# Fitting a nanobody to a bacterial pathogenicity locus protein

A surface crowded with charged and polar groups is an awkward place to bind, because every group that a binder shields from water needs a new partner. This site, on a bacterial protein annotated as Pathogenicity locus, mixes such groups with a few greasy and aromatic side chains, spread over helices and loops.

The target: MKTNYSKPQVIKNLKVIPGVGDKTAGDLWTLGIRQVSDLQGKDPELLYHRLCHEAGYQIDRCMLYVLRCAVYYASNPVHDPNLLKWWNWKDHSDQAKPK

The starting nanobody: EVQLVESGGGLVQPGGSLRLSCAASGRTSSINIMAWFRQAPGQEREFVAGISWSDGSTLYADSVRGRFTNSRDNSKNTLYLQMNSLRAEDTAVYYCAAGYGSSLKLAGLIGAYSYWGQGTLVTVSS

Here is the predicted structure of the unmutated complex.
């Protein structure tokens, strides 16, 4: 039995995810995410590119790192504390890309 | 989605060598790290070797350092594990894994990997 929560309630519920505040939860709402389990198995890079498309500009890449962490959070019932730190999900190559 | 297919497992004598392959297909442009894990009967899945897909940096478990070599072929999206000087304790099912993040210091964490192969059996026995 699935209830349709209001946007404020969805935002509150999504904020249990590490690194997800009001702004990021609003972005997840824009993507059609209504509960944490909706993130299970999603591709974080696809979600990030869809957000950028909807916004009409490129959102800071830290959003992608938060999304990687969020998909991990939603996809696993038990969590390693190091994988709940969204900054640990940054690209290895982000610092090494040539000009 | 990303699909991982391992091959190259088999029966080998102690001191012998095997080369495992993991072919990655599908939406691989988002993959930043790949790794090999192994699982012996009655044991938890353990990290063997990881590689950063962006710059080729590698990390090895202490138990295999100097005997196993991780490498990749970017043109075929294929990860290799060259296993030399094999020992009875290397007997396990070997799994290829792929993930979206990033740091090799976390490469040993199973949760960092979103995609897994079905495994290939390596048996080291006299």
């Amino acid at each position: 039995m699935k209830t349709n929560y209001s946007k404020p309630q969805v935002i509150k519920n999504l904020k249990v995810i590490p690194g997800v505040g009001d702004k990021t939860a609003g972005d997840l709402w824009t993507l059609g995410i209504r509960q944490v389990s909706d993130l299970q198995g999603k591709d974080p890079e696809l979600l990030y590119h869809r957000l950028c498309h909807e916004a009409g500009y490129q959102i800071d890449r830290c959003m992608l790192y938060v999304l990687r962490c969020a998909v991990y959070y939603a996809s696993n019932p038990v969590h390693d504390p190091n994988l709940l730190k969204w900054w640990n999900w940054k690209d290895h190559s982000d610092q090494a890309k040539p000009k | 989605e990303v699909q991982l297919v391992e091959s190259g497992g088999g029966l080998v004598q102690p001191g012998g060598s095997l080369r495992l392959s993991c072919a990655a297909s599908g939406r691989t442009s988002s993959i930043n790290i790949m790794a090999w894990f192994r699982q012996a009967p009655g044991q938890e899945r353990e990290f063997v070797a990881g590689i950063s897909w962006s710059d080729g940096s590698t990390l090895y478990a202490d138990s295999v350092r100097g005997r196993f070599t991780n490498s990749r072929d970017n043109s075929k999206n294929t990860l290799y594990l060259q296993m030399n000087s094999l020992r009875a304790e290397d007997t396990a099912v070997y799994y290829c894994a792929a993930g979206y993040g990033s740091s090799l210091k976390l490469a040993g964490l199973i949760g960092a990997y979103s995609y897994w192969g079905q495994g290939t059996l390596v048996t080291v026995s006299s």

All structures and binding effects described here were computed, and none was measured. Numbering runs sequentially along each chain, without an antibody scheme. Every change was made in the binder, on the best design so far, called the parent.

Step 1. The change p.Tyr100Asn, compared with the parent, produced far looser predicted binding. Tyr100, in the binder's CDR3 loop, had rested against target Asp43, Pro44 and Arg68, and the variant could not be placed reliably. A small polar amide probably could not replace the ring's broad packing surface.

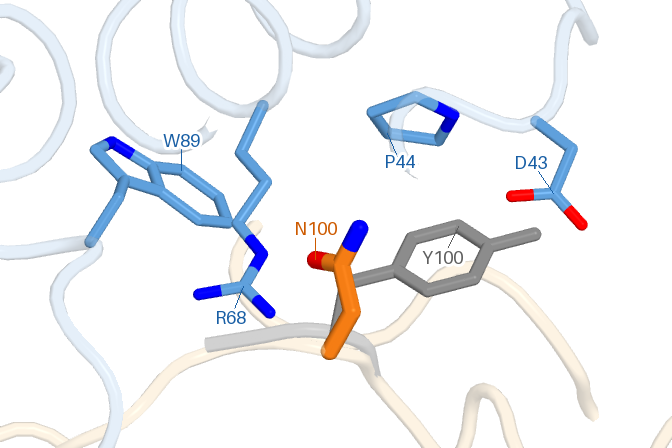
The p.Tyr100Asn variant overlaid on the parent's pose near Asp43, Pro44 and Arg68, with the old side chain gray, the new one orange and target residues blue. Throughout, dashed lines are the polar contacts of just the one model drawn; the text counts only contacts that most of the models share.

Step 2. On the matter of p.Asn32Ser, p.Ser54Leu, p.Ser102Asn and p.Leu109Lys, predicted binding suffered badly. Binder Asn32 had only grazed the target, but Ser54 had hydrogen-bonded to the backbone of target Ser93, and Ser102 to that of Asn88 and Lys90. Binder Leu109 had packed against target Asp80 and Leu83. No trustworthy pose emerged, and either lost hydroxyls or a charge beside Leu83 could have contributed.

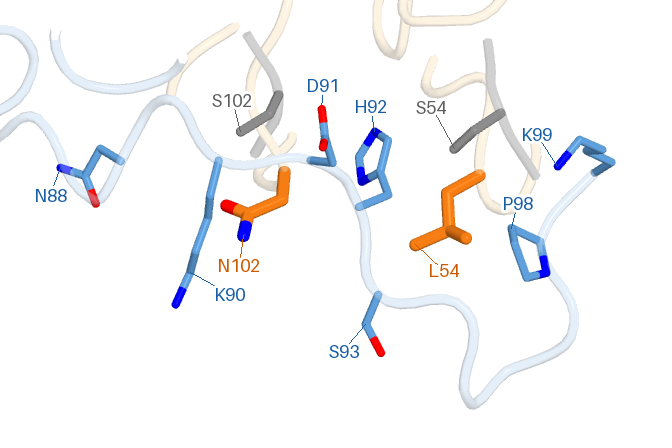
The changes p.Ser102Asn and p.Ser54Leu, with target Asn88 and Lys90 through Ser93.

Step 3. With p.Ser102Met and p.Ser103Gln, both in CDR3, predicted binding improved. Met102 gave up the serine's hydrogen bonds and only brushed the target. Gln103, replacing a nearly idle serine, packed against target Asn88 and formed backbone-to-backbone hydrogen bonds with Asn88 and Lys90. Binder Asn32 and Leu104 gained packing on target Asp91 and His92, respectively, and the Tyr100 backbone bonded to target Arg68. The loop seemed better seated, though neither change could be credited alone. This became the parent.

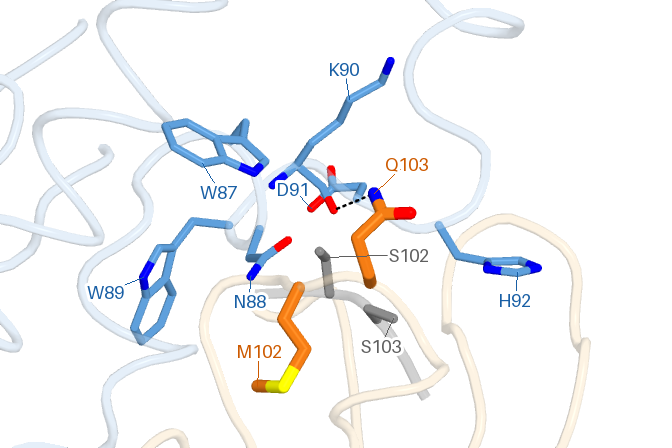
The changes p.Ser102Met and p.Ser103Gln beside target Trp87 through His92.

Step 4. Now, when it came to p.Ser30Ala in CDR1, predicted binding stayed about where it was. Alanine leaned on target Glu45 as serine had, suggesting that the hydroxyl added little in this design. The parent was kept.

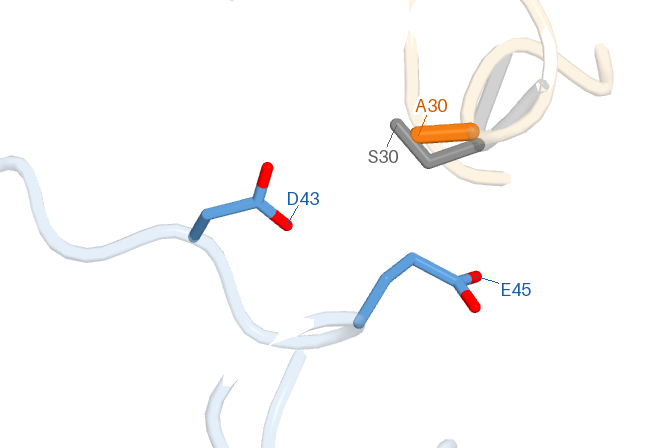
The change p.Ser30Ala near target Asp43 and Glu45.

Step 5. The sequence containing p.Tyr100Leu was predicted to bind more loosely. Leucine kept the packing on target Pro44 and the backbone hydrogen bond to Arg68, but no longer packed against Asp43 or Arg68. Binder Gln103 also lost its backbone pairing with target Lys90, and its packing shifted from Asn88 to Lys90. Being hydrophobic was apparently not enough without the ring's reach.

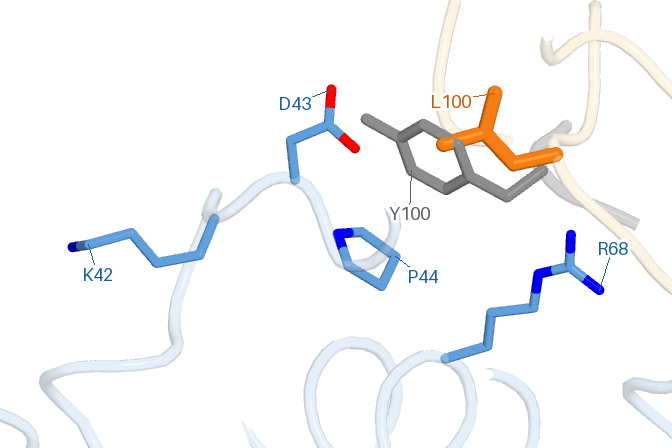
The change p.Tyr100Leu with target Asp43, Pro44 and Arg68.

Step 6. Variant p.Met102Leu with p.Gly111Tyr behaved as a severely compromised binder in the prediction and found no dependable pose. Both original CDR3 residues had made only glancing contact, Gly111 with target Tyr72, Asn76 and Leu83. A ring may not have fitted where glycine sat, but the leucine could also have been responsible.

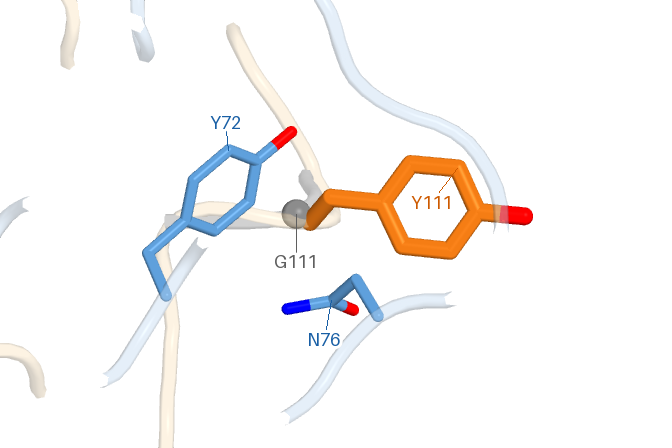
The change p.Gly111Tyr overlaid on the parent's pose, beside target Tyr72 and Asn76.

Step 7. The change p.Met102Gly, set against the parent, produced tighter predicted binding. Where methionine had skimmed the surface, glycine paired its backbone with that of target Lys90, while binder Gln103 lost that pairing. The backbone of binder Leu104 gained a hydrogen bond to target His92, although Ala112 slipped off target Leu83. Glycine's flexibility may have let the main chain settle more comfortably. This became the parent.

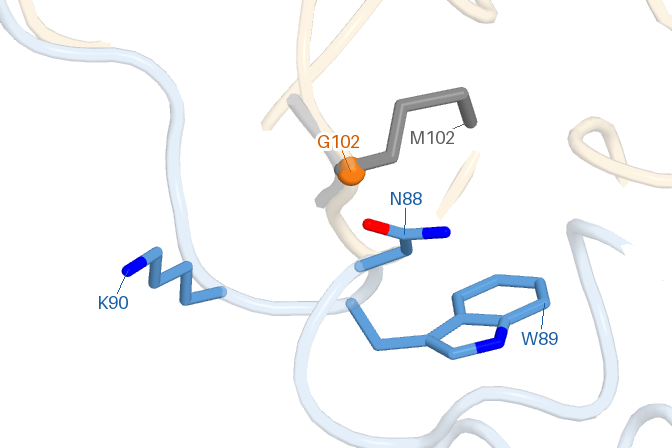
The change p.Met102Gly next to target Asn88, Trp89 and Lys90.

Step 8. On the matter of p.Ser54Thr, p.Tyr100Met, p.Gly102His and p.Leu106Tyr, predicted binding suffered heavily, leaving no credible pose. The set altered binder Ser54, by then bonded to the backbone of target His92, and Gly102, paired with Lys90. It also replaced Leu106, which lay against target Asn82 and Asn88. Losing the Tyr100 ring was a plausible cause, given the earlier steps, but was not isolated here.

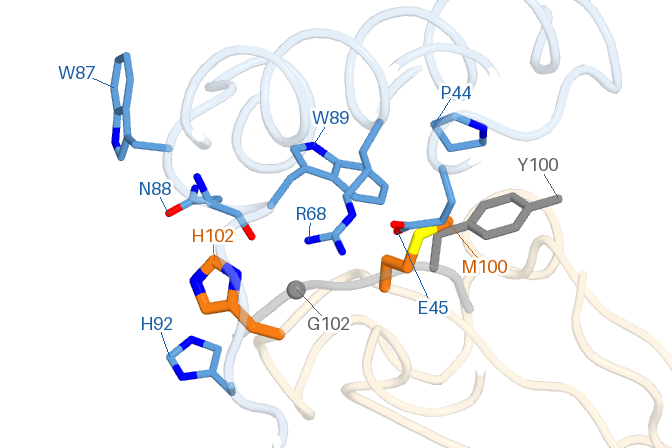
The changes p.Tyr100Met and p.Gly102His, with target Pro44, Arg68, Asn88, Trp89 and His92.

Step 9. With p.Gly102Ser, p.Gln103Thr, p.Leu109Glu and p.Gly111Glu, predicted binding weakened sharply, and the variant's placement was uncertain. The first two changes fell on residues paired with the backbone of target Lys90 and Asn88. The others introduced acids around target Leu83 and Asp80, where poor packing and repulsion were both reasonable suspects.

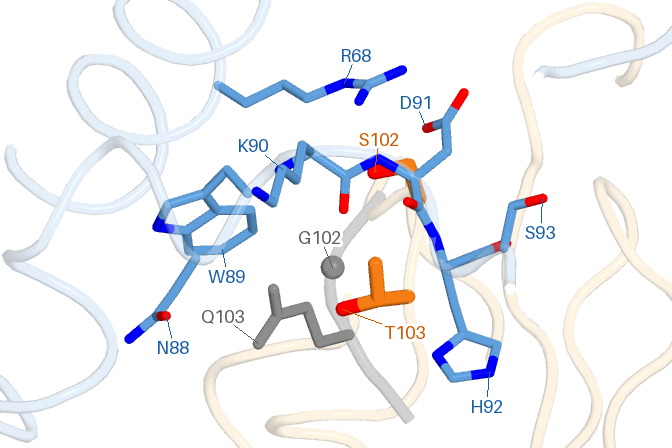
The changes p.Gly102Ser and p.Gln103Thr overlaid on the parent's pose, along target Asn88 through Ser93.

Step 10. When it came to p.Leu109Ile, predicted binding stayed much the same. Isoleucine covered target Asp80 and Leu83 just as leucine had, so this patch seemed indifferent to where the side chain branched. The parent stayed.

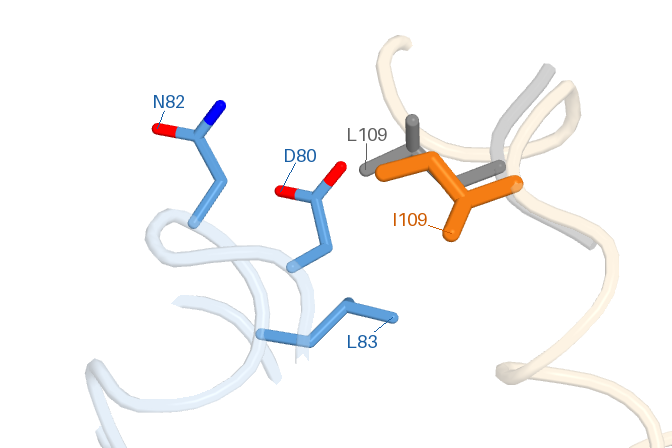
The change p.Leu109Ile by target Asp80, Asn82 and Leu83.

Step 11. The sequence containing p.Gly111Glu bound more loosely in the model. Glutamate reached target Tyr72, which glycine had only grazed, but brought its negative charge close to target Asp80. Binder Asn32 gained a hydrogen bond to target Asp91 and Ala112 returned to Leu83, while binder Arg27 lost its packing on Leu46. Repulsion probably outweighed the added contacts.

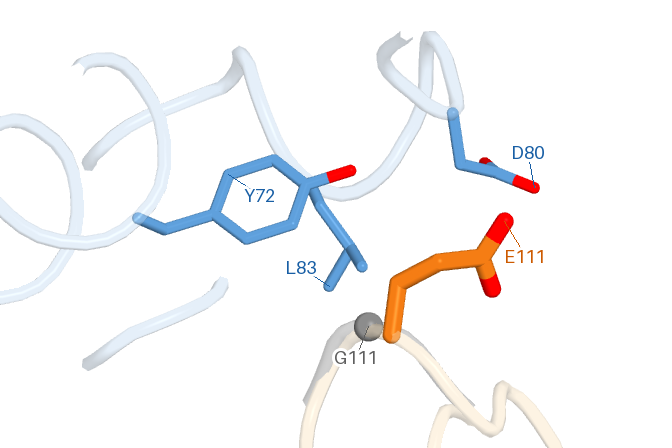
The change p.Gly111Glu with target Tyr72, Asp80 and Leu83.

Step 12. Variant p.Leu104Phe with p.Gly111Glu was predicted to be a greatly compromised binder. Glu111 again sat near target Asp80. Phe104 packed on target His92 but lacked the leucine's backbone hydrogen bond to it, and binder Gln103 lost its pairing with target Asn88. In this background the phenylalanine appeared to deepen the loss, perhaps by unsettling the loop's main chain.

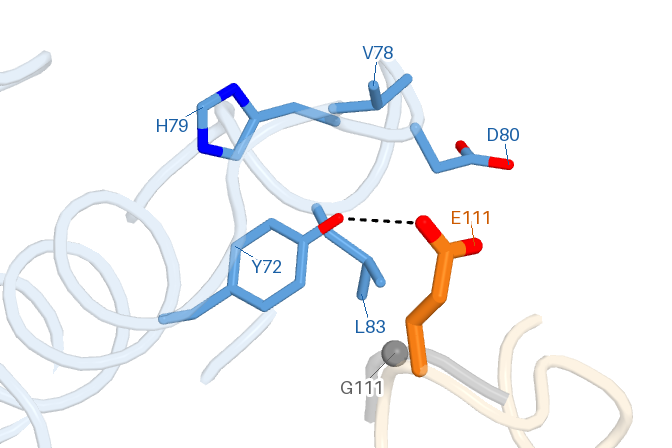
The change p.Gly111Glu in the double variant, near target Tyr72, Asp80 and Leu83.

Step 13. The combination of p.Gly102Met, p.Leu104Phe, p.Leu106Val and p.Leu109Ile, compared with the parent, produced tighter predicted binding. Val106 kept the leucine's contact with target Asn88 but traded Asn82 for Leu83, a better chemical match. Ile109 held target Asp80 and Leu83, and binder Ala112 regained Leu83. Met102 made only light contact, with the pairing to target Lys90 passing back to Gln103, and Phe104 lay on His92 without the backbone bond. Closer packing around Leu83 may have helped, but no single change could claim the gain. Methionine and phenylalanine had each looked less favorable earlier, so context evidently mattered. All four were carried into the new parent.

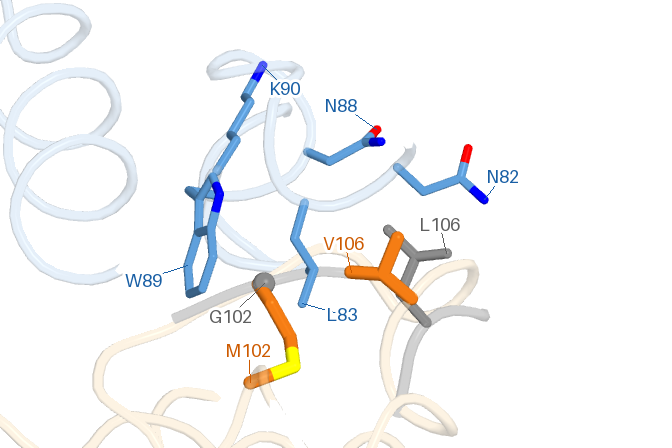
The changes p.Gly102Met and p.Leu106Val with target Asn82, Leu83, Asn88 and Lys90.

Step 14. On the matter of p.Tyr100Ile and p.Ile109Val, predicted binding suffered greatly, with no convincing pose. One change removed the ring from target Asp43, Pro44 and Arg68, and the other shortened the side chain covering Asp80 and Leu83. Both probably cost packing, in unknown shares.

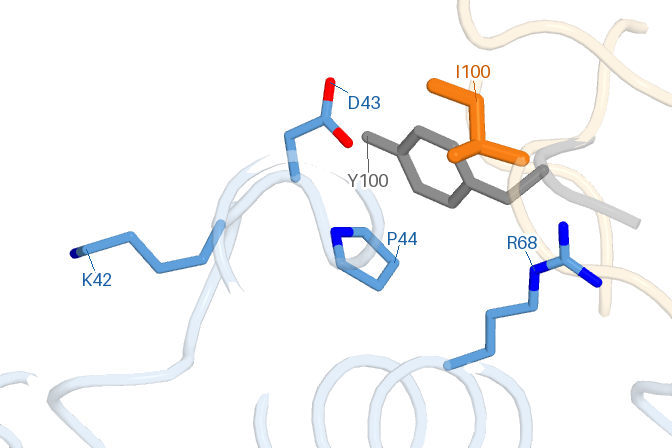
The change p.Tyr100Ile overlaid on the parent's pose, near target Asp43, Pro44 and Arg68.

Step 15. With p.Asp55Tyr in CDR2, predicted binding held roughly steady. Aspartate had touched target Ser93, and tyrosine reached His92 as well. Binder Ser52 and Phe104 gained hydrogen bonds with target His92, while Ser54 lost its bond to Ser93. Gains and losses seemed to cancel, and the parent was retained.

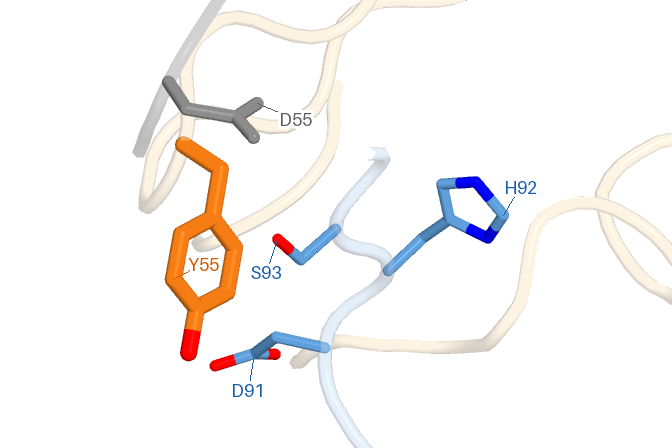
The change p.Asp55Tyr beside target Asp91, His92 and Ser93.

Step 16. Now, when it came to p.Val106Asp, predicted binding got much worse. Valine had nestled against target Leu83 and Asn88, whereas the variant had no reliable pose. Stripping water from a carboxylate is costly, and a leucine neighbor would have offered nothing in return.

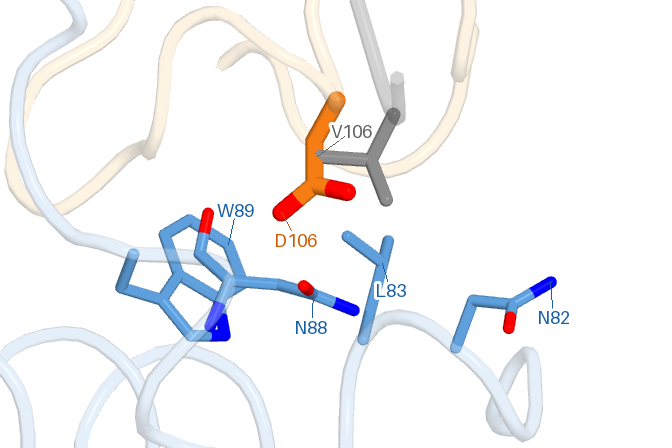
The change p.Val106Asp overlaid on the parent's pose, by target Leu83 and Asn88.

Step 17. The sequence containing p.Ser52Arg, p.Ser57Lys, p.Gly101Asn and p.Ile109Phe was predicted to bind far more loosely. The CDR2 serines had grazed target His92, and their long, charged replacements found no lasting partner. Asn101 hydrogen-bonded to target Asp91, which glycine had only brushed, and Phe109 added Asn82 to its contacts with Asp80 and Leu83. However, binder Ser30 and Ser54 lost hydrogen bonds to target Asp43 and Ser93, and Asn32 left Asp91. These shifts did not clearly explain so large a drop.

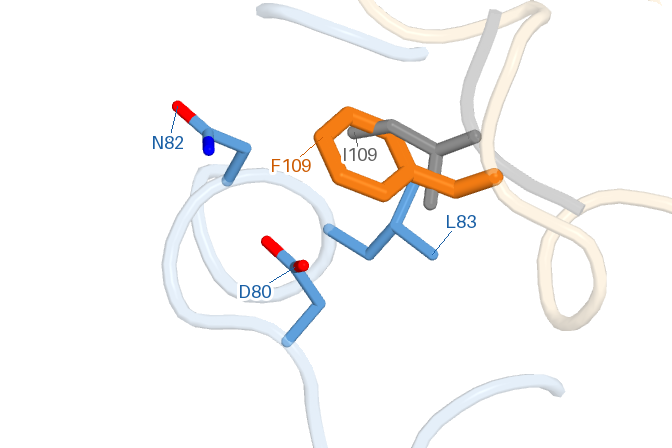
The change p.Ile109Phe with target Asp80, Asn82 and Leu83.

Step 18. Variant p.Ser57Thr, p.Tyr100Met, p.Met102Tyr and p.Ala112Ile behaved as a badly compromised binder in the model and could not be placed with confidence. Ser57 and Met102 had made only faint contact, while Ala112 had packed on target Leu83. The missing Tyr100 ring was again a suspect, as was crowding from the larger residues at 102 and 112.

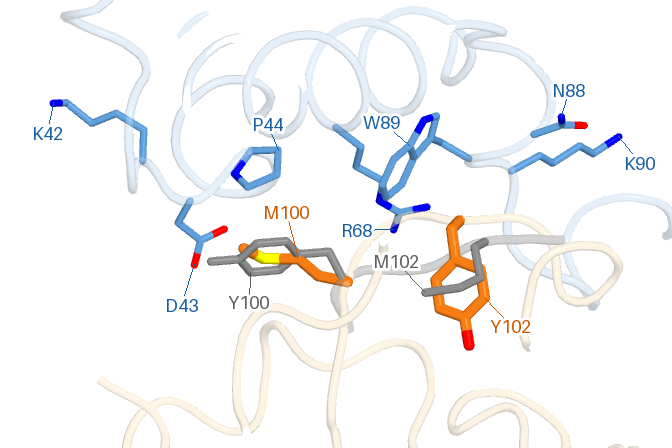
The changes p.Tyr100Met and p.Met102Tyr overlaid on the parent's pose, with target Asp43, Pro44, Arg68, Asn88 and Lys90.

The best design overall came from step 13. It carried p.Ser102Met, p.Ser103Gln, p.Leu104Phe, p.Leu106Val and p.Leu109Ile, and was predicted to bind far better than the starting nanobody, with a confidently modelled interface.

Its sequence: EVQLVESGGGLVQPGGSLRLSCAASGRTSSINIMAWFRQAPGQEREFVAGISWSDGSTLYADSVRGRFTNSRDNSKNTLYLQMNSLRAEDTAVYYCAAGYGMQFKVAGIIGAYSYWGQGTLVTVSS

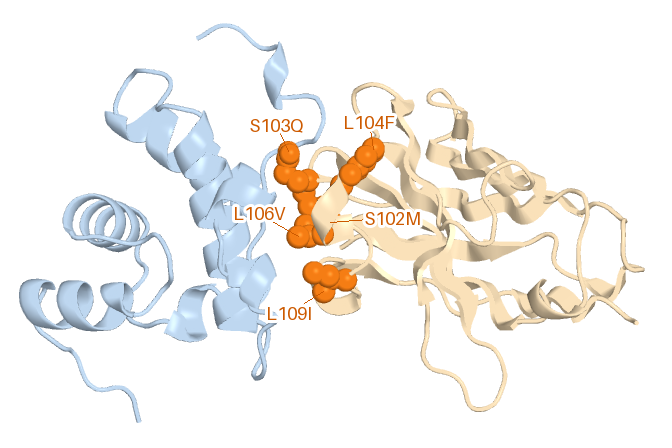
The final complex, with the target pale blue, the binder pale orange and side chains that differ from the start as orange spheres.

The predictions favored an interface carried mainly by CDR3. They preferred tyrosine at binder position 100, spanning target Asp43, Pro44 and Arg68, and every variant without it fared worse. They also favored a main chain able to pair with target Asn88 and Lys90, with Gln103 in the best design reaching Asp91 and Gln95 too. Position 102 accommodated glycine or methionine, and position 104 presented leucine or phenylalanine to target His92, depending on their neighbors.

Around target Leu83, the favored side chains were modest and nonpolar: valine or leucine at 106, leucine or isoleucine at 109, and the original alanine at 112. At the rim, binder Arg27 kept a salt bridge to target Asp43, while positions 30 and 55 tolerated the substitutions tried. The clearest things to avoid, by these predictions, were giving up the Tyr100 ring, placing an acid at 106 against target Leu83, and placing one at 111 beside target Asp80.